# Nanobody variants against ribosomal protein uL24

The target was large ribosomal subunit protein uL24 from Porphyromonas gingivalis: MSKLHIKKGDTVMVISGEDKGHSGRVLEVLVKEQRAIVEGLNMIKKHAKPSAKNPQGGIISKEAPIHISNLNVVDPKTGKATRIGRRLNENGKLVRYAKKSGEEIK

The starting nanobody, numbered sequentially along its chain, was: EVQLVESGGGLVQPGGSLTLSCAASGSMSGSFILAWYRQAPGKKRELVAGISLNGFPVYMDSVKGRFTISRDNAKNSVYLQMNSLRAEDTAVYYCAAIGLFPDDPDYWGQGTLVTVSS

Predicted complex (target, then binder):
């Protein structure tokens, strides 16, 4: 069973590349590709070809997928990017936690 | 080296408002997550709000909807607008420049006291 360290709705920070230090909310997780779509990050420009609906065409901007190895969850106690661990809580459920602070990640 | 200078703390009645300001200076001031932390007597320092390089904010649950963090990268400044203040918000508030990674240094201001009391 593949377990990704991030899920939809998480606040994440880019830890490498051009957007390093930028944060956003995870809009979608592409599990098979091990990538995620993060609001406002990894923006690309695409030229939309002229069409009947848009005779001029134009340049559009959208979020391109980011490989999850470049993303860390933001620790709710410190505000920093953090590595994630997993543990059983007092109810016996497997939960994520921030490794440095020990705080559970919802 | 990053230097942080806070202002705006004081005494306010419940339901009141304050704006905290912090100016960051130094060679790396634009390369940090900027944040406000607070420490009430007998409690651990806790994150109140943080704001990433691209302006994405995070808030602790108890302040959502009441506090607003913002940053001005041209001025290397971070602000915390605090509304609907409650007695439980009484604390020393610290401005922080937080390194992007766990091993990077963090820088802290001296703190400014906010007292919410009738």
């Amino acid at each position: 069973m593949s377990k990704l360290h991030i899920k939809k709705g998480d606040t994440v920070m880019v830890i490498s590349g051009e957007d390093k230090g930028h944060s956003g909310r995870v809009l979608e997780v592409l599990v098979k590709e091990q990538r995620a779509i993060v609001e406002g990050l990894n923006m690309i420009k695409k030229h939309a070809k002229p069409s009947a609906k848009n005779p001029q065409g134009g340049i559009i901007s959208k979020e391109a997928p980011i490989h999850i190895s470049n993303l860390n969850v933001v620790d709710p106690k410190t505000g920093k990017a953090t590595r994630i661990g997993r543990r059983l809580n007092e109810n016996g459920k497997l939960v994520r936690y921030a490794k440095k602070s020990g705080e559970e990640i919802k | 080296e990053v230097q942080l200078v806070e202002s705006g703390g004081g005494l306010v009645q419940p339901g009141g408002s304050l704006t905290l300001s912090c100016a960051a200076s130094g060679s790396m001031s634009g390369s940090f997550i900027l944040a406000w932390y607070r420490q009430a007597p007998g409690k651990k320092r806790e994150l109140v709000a943080g704001i990433s390089l691209n302006g994405f904010p995070v808030y602790m649950d108890s302040v959502k909807g009441r506090f607003t963090i913002s940053r001005d990268n041209a001025k290397n400044s971070v602000y915390l607008q605090m509304n609907s203040l409650r007695a439980e918000d009484t604390a020393v508030y610290y401005c922080a420049a937080i390194g992007l990674f766990p091993d990077d240094p963090d820088y802290w201001g001296q703190g400014t006291l906010v007292t919410v009391s009738s």

All structures and binding effects described here were computed, not measured.

Round 1. It seemed from the prediction that L53->H with P102->Y lowered affinity. In the binder, L53 of CDR2 had rested on target G21, while P102 of CDR3 only grazed target K80, A81 and K100. The variant could not be placed reliably, so its contacts offered no explanation, and the start remained the baseline.

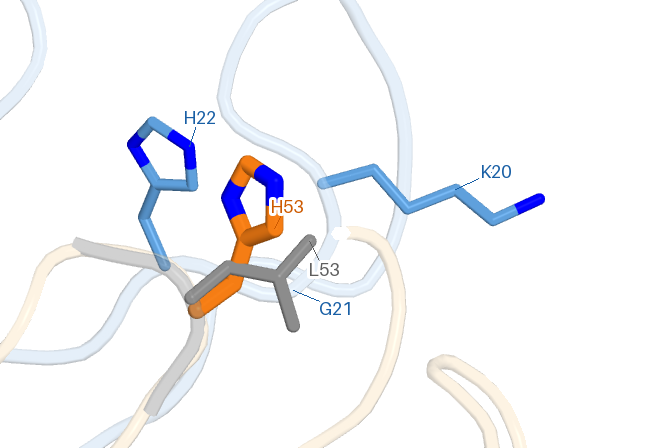
L53->H is shown with the old side chain gray, the new one orange, and target K20, G21 and H22 blue. Throughout, dashed lines are the polar contacts of just the one model drawn; only those that persist from model to model count as bonds in the text.

Round 2. N54->A, F56->Y and L100->H together were a predicted loss for binding. Binder N54 had hydrogen-bonded to the backbone of target S23, F56 had covered target strand residues T11, S23, G24 and R25, and L100 had met target K20 and G21. No dependable complex emerged, but alanine cannot make that side-chain bond, and the other mutations added polarity at packing sites.

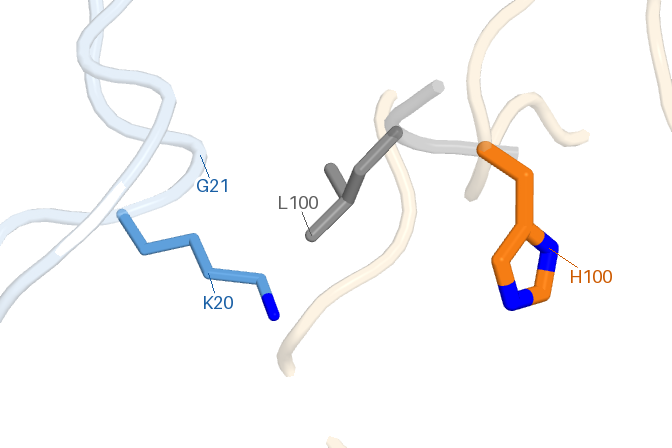
L100->H is shown with target K20 and G21.

Round 3. The affinity of the G99->Y, F101->T, D104->Q variant was estimated to be below the baseline's. Binder F101 had lain against target I15 and K20, whereas G99 and D104 only brushed target K80. Losing the ring or crowding CDR3 with tyrosine may have mattered, though the new arrangement was uncertain.

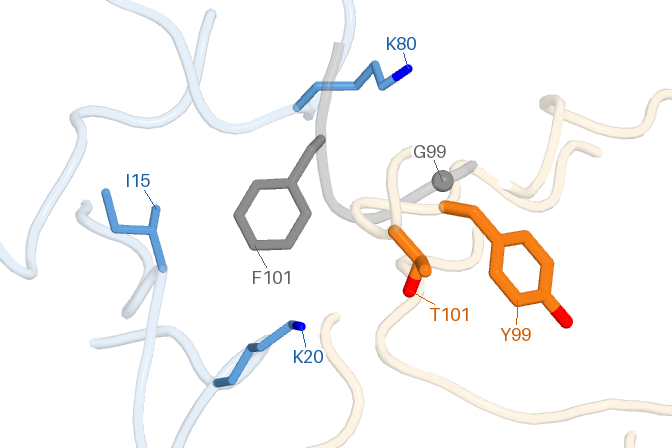
F101->T and G99->Y appear with target I15, K20 and K80.

Round 4. S52->A and I98->L in the binder greatly strengthened predicted binding. Serine had touched target S23, and alanine reached both H22 and S23; leucine lay against target K80 as isoleucine had. That lysine also gained packing from binder I33 and a hydrogen bond from the backbone of binder G99. The loops perhaps seated more snugly, although neither mutation could be credited alone. Both entered the baseline.

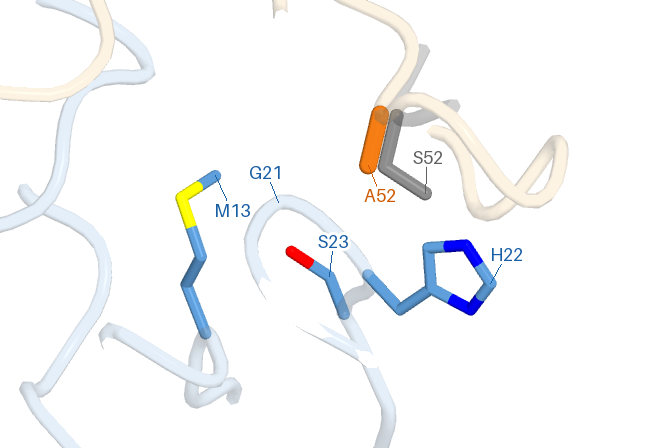
S52->A is shown with target M13, G21, H22 and S23.

Round 5. Next came G99->Q with L100->W, which badly hurt modelled binding. In the new baseline, binder L100 fitted against target M13, K20 and G21 and shared a main-chain hydrogen bond with target A81, beside the bond from G99 to target K80. The variant had no convincing pose; plausibly, this stretch lacked room for larger side chains.

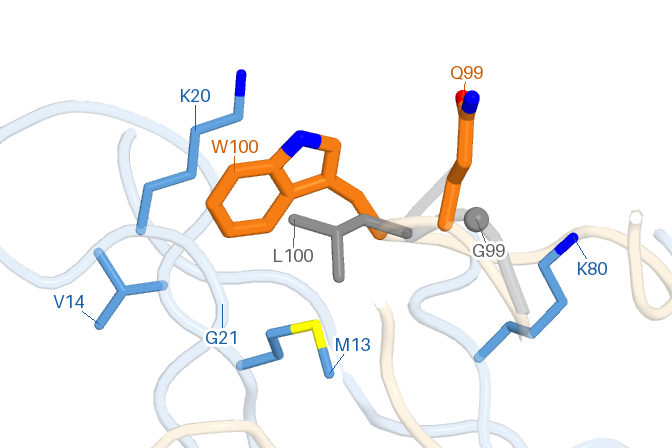
L100->W and G99->Q appear with target M13, V14, K20, G21 and K80.

Round 6. Per the model, I33->L, G99->T and L100->V probably impaired recognition severely. Binder I33, in CDR1, had spanned target M13 and K80, which L100 and G99 respectively also engaged. The new contacts were unresolved. Since positions 33 and 100 stayed aliphatic, I suspected side-chain shape, or the loss of glycine's backbone freedom.

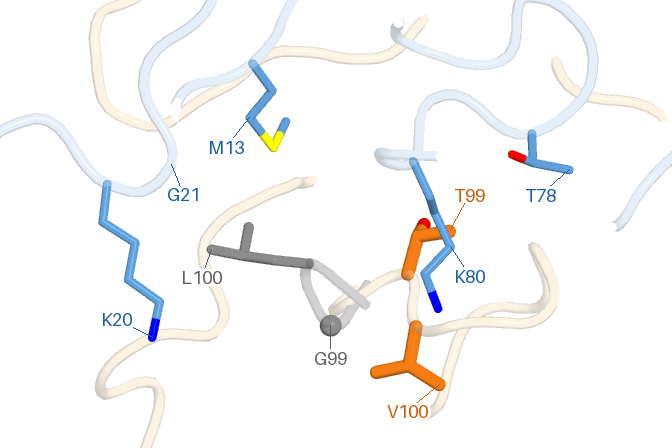
L100->V and G99->T appear with target M13, K20, G21, T78 and K80.

Round 7. N54->L with V58->I appeared to leave predicted affinity much lower. Binder N54 had leaned on target H22 and bonded to the S23 backbone, while V58 merely skimmed target T11 and V74. Leucine has no amide to make that bond, a likely cost, although no trustworthy pose was available to confirm it.

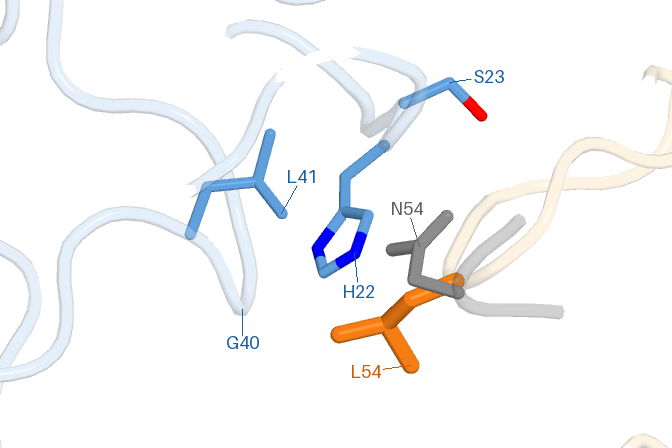
N54->L is shown with target H22, S23, G40 and L41.

Round 8. I33->F with F56->E was a large computed loss for binding. Binder F56 had covered target T11, S23 and G24, a surface presumably better suited to a flat ring than to a carboxylate that prefers water. Phenylalanine at 33 may also have crowded target M13 and K80. The variant's placement was too uncertain to tell.

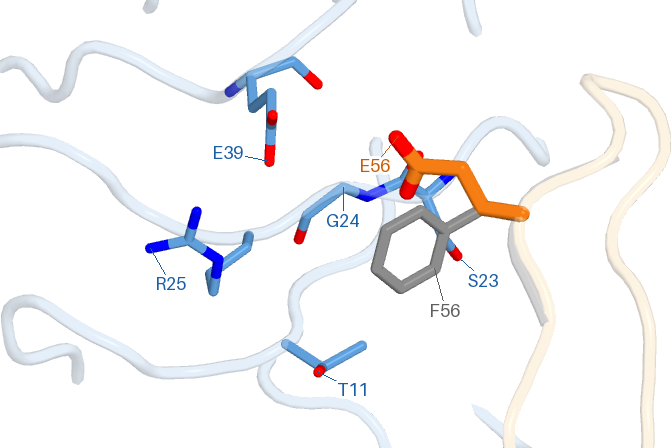
F56->E is shown with target T11, S23, G24, R25 and E39.

Round 9. For L53->Y with L100->H, estimated affinity fell far below the baseline's. Both binder leucines had packed against target G21, with L53 also bonding to its backbone and touching target H22. No clear binding mode remained. Glycine lets a partner approach closely, and rigid, more polar rings may have spoiled that approach.

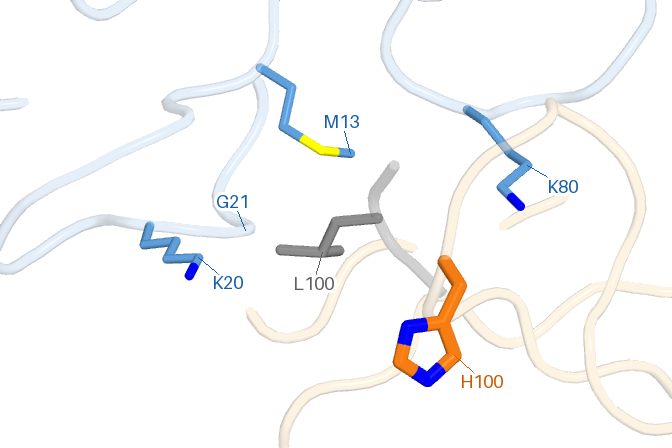
L100->H is shown with target M13, K20, G21 and K80.

Round 10. F56->G and V58->F, both in CDR2, sharply weakened predicted binding. The pair removed the ring lying across target T11, S23 and G24 and added one where valine had hardly reached the target. The new ring apparently could not compensate, though where it sat was not established.

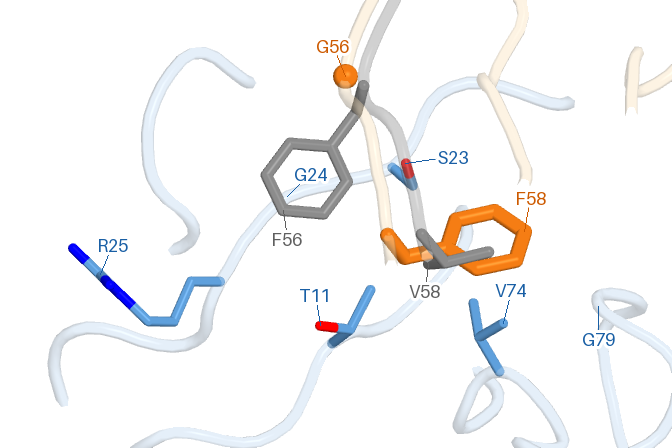
F56->G and V58->F appear with target T11, S23, G24, R25, V74 and G79.

Round 11. Consider I33->F, A52->K and N54->L, which hurt modelled binding greatly and gave no reliable complex. Binder A52 and N54 had both sat against target H22 and S23, where a long, charged lysine would plausibly fit poorly. However, the other two mutations had each appeared in an earlier large loss, so lysine could not be singled out.

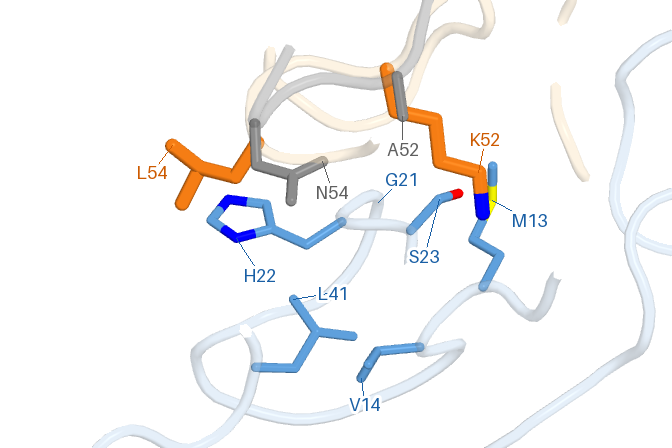
N54->L and A52->K appear with target M13, V14, G21, H22, S23 and L41.

Round 12. According to the model, V58->I, L98->D and L100->I probably enhanced recognition. The longer I58 reached target G79, and I100 preserved leucine's packing and its main-chain bond to target A81. D98 stayed against target K80, where its negative charge may have helped, although no salt bridge appeared. Binder F32 gained contact with target K20 and G21, while hydrogen bonds from binder Y37 to target T78 and binder G99 to target K80 were lost. All three mutations joined the baseline, their separate contributions unknown.

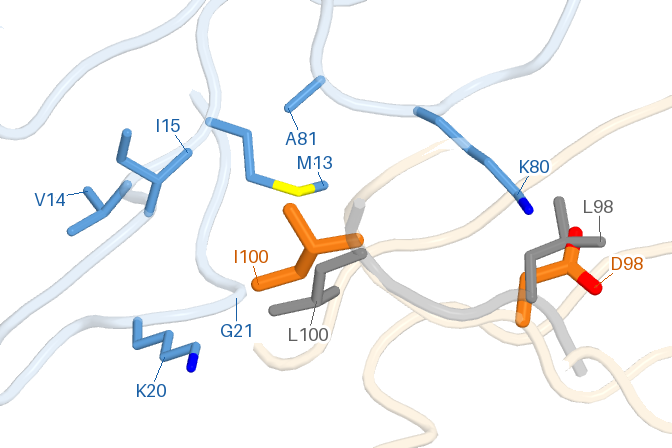
L100->I and L98->D appear with target M13, V14, I15, K20, G21, K80 and A81.

Round 13. It seemed that F56->Y, I100->D and F101->M left computed affinity far lower. Tyrosine kept the contacts of F56. D100 formed a salt bridge with target K20 but gave up isoleucine's packing and the bond to target A81, and M101 made no lasting contact where phenylalanine had met target I15, K80 and A81. A charge pair was apparently a poor exchange for this hydrophobic part of CDR3.

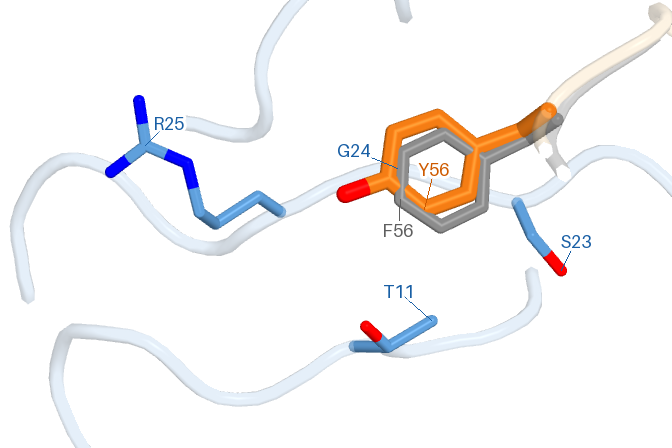
F56->Y is shown with target T11, S23, G24 and R25.

Round 14. L53->E, D98->N and I100->E amounted to a heavy predicted loss. They put carboxylates where aliphatic side chains had packed around target G21, and removed a negative charge beside target K80. Without a credible pose I could only infer the cause, but burying acids is costly, and an acid at 100 had also accompanied the previous loss.

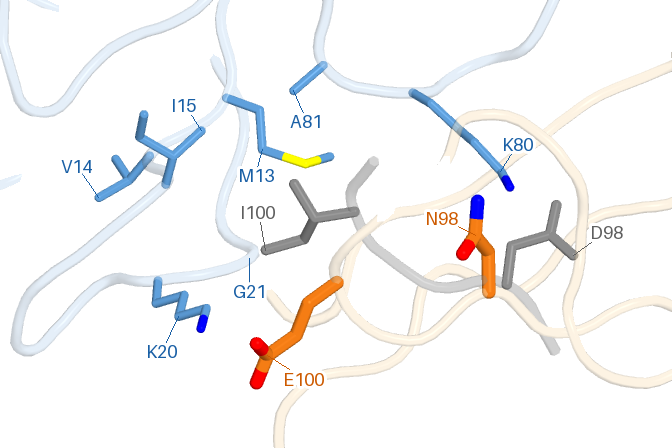
I100->E and D98->N appear with target M13, V14, I15, K20, G21, K80 and A81.

Round 15. The A52->H, D106->Y variant's affinity was estimated to be far below the baseline's. Binder A52 had tucked against target S23, and D106 had formed a salt bridge with target K80. The new geometry was undetermined; either crowding by histidine or the missing charge could have been responsible.

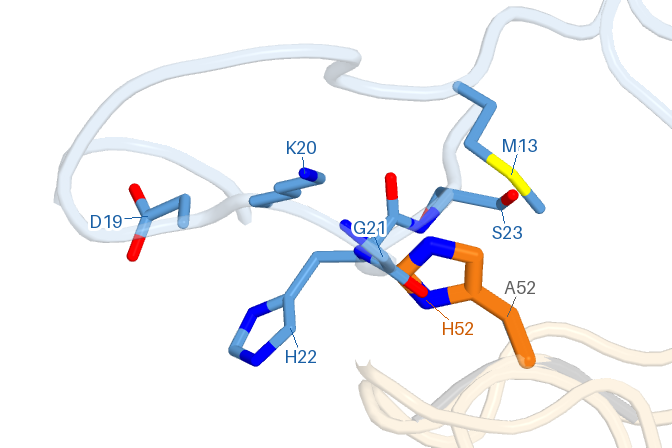
A52->H is shown with target M13, D19, K20, G21, H22 and S23.

Round 16. F32->Y and F101->G in the binder weakened predicted binding. Tyrosine still packed against target K20 and G21, but glycine lost target I15 and scarcely reached K80 and A81. Binder I100 lost its bond to target A81 while picking up I15, and D98 replaced D106 as the salt-bridge partner of target K80. The missing ring seemed the likelier cause, perhaps cushioned by this rearrangement.

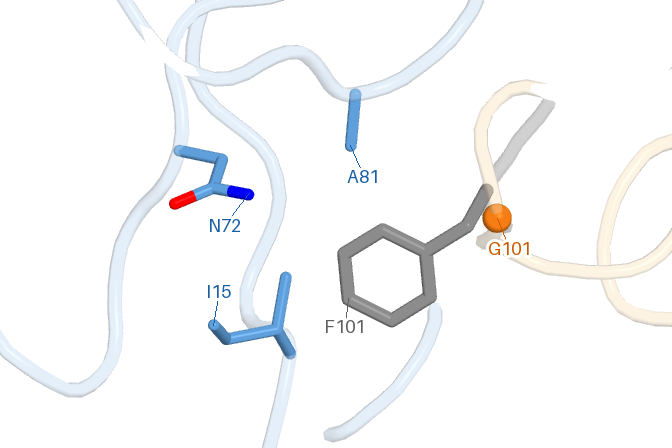
F101->G is shown with target I15, N72 and A81.

Round 17. Per the model, N54->Y, F56->Q and F101->W probably impaired recognition greatly. The binder lost both the amide that bonded to target S23 and the ring covering target T11, S23 and G24, while the side chain facing target I15 and A81 grew. No pose was secure enough to separate these effects.

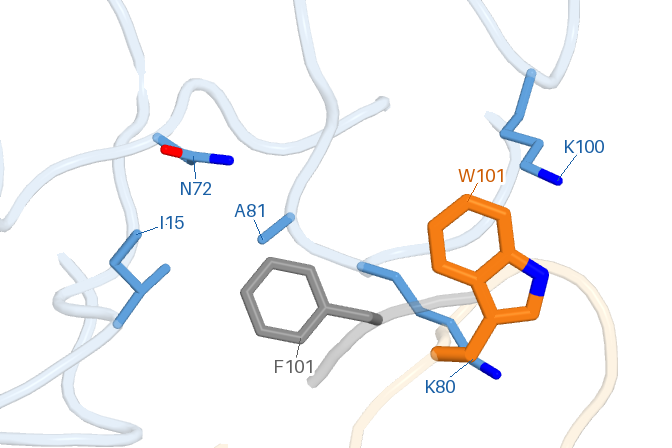
F101->W is shown with target I15, N72, K80, A81 and K100.

Round 18. N54->L with D103->W appeared to leave expected affinity much lower. Neither new side chain could reproduce the old polar link, from N54 to the target S23 backbone or from D103 to target K100 by a salt bridge. The complex was poorly defined, but every variant replacing N54 had fared worse, always alongside other mutations.

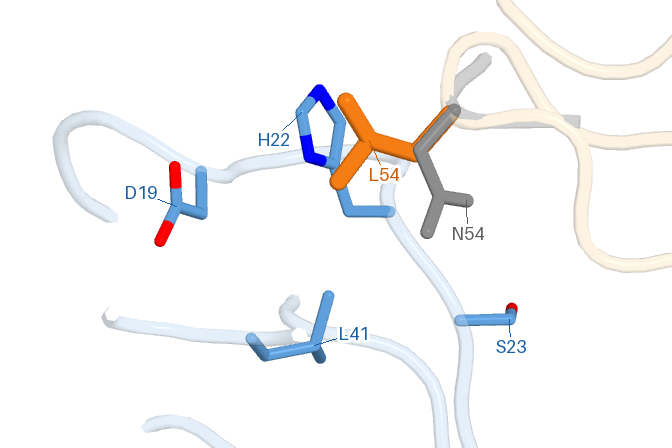
N54->L is shown with target D19, H22, S23 and L41.

The best design was that of round 12, predicted to bind far better than the start and differing from it by S52->A, V58->I, I98->D and L100->I: EVQLVESGGGLVQPGGSLTLSCAASGSMSGSFILAWYRQAPGKKRELVAGIALNGFPIYMDSVKGRFTISRDNAKNSVYLQMNSLRAEDTAVYYCAADGIFPDDPDYWGQGTLVTVSS

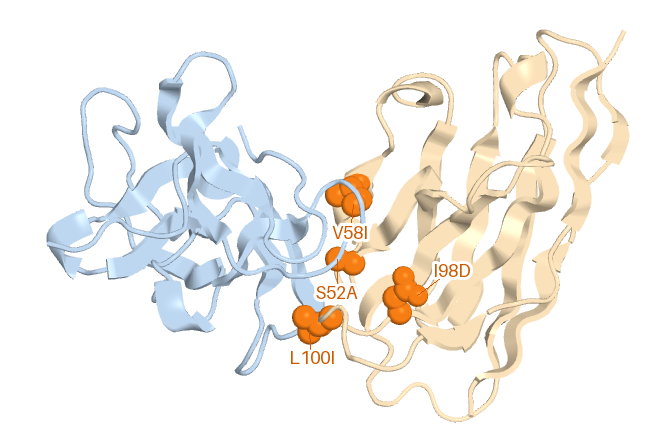
The final complex is shown with the target pale blue, the binder pale orange and side chains differing from the start as orange spheres.

Along target G21 to G24, the predictions favored a CDR2 with small alanine at 52, leucine at 53, hydrogen-bonding asparagine at 54 and an aromatic ring at 56. Over target M13, I15, K20 and A81 they favored hydrophobic packing from binder F32, I33, F101 and an isoleucine or leucine at 100, with glycine kept at 99. Binder I58 reached target G79, and the acids at 98, 103 and 106 sat beside target K80 or K100. The predictions disfavored bulk at 52 or 99, acids or rings at 53 or 100, and removal of the N54 amide or the rings at 56 and 101, though each preference was inferred from mutations made in combination.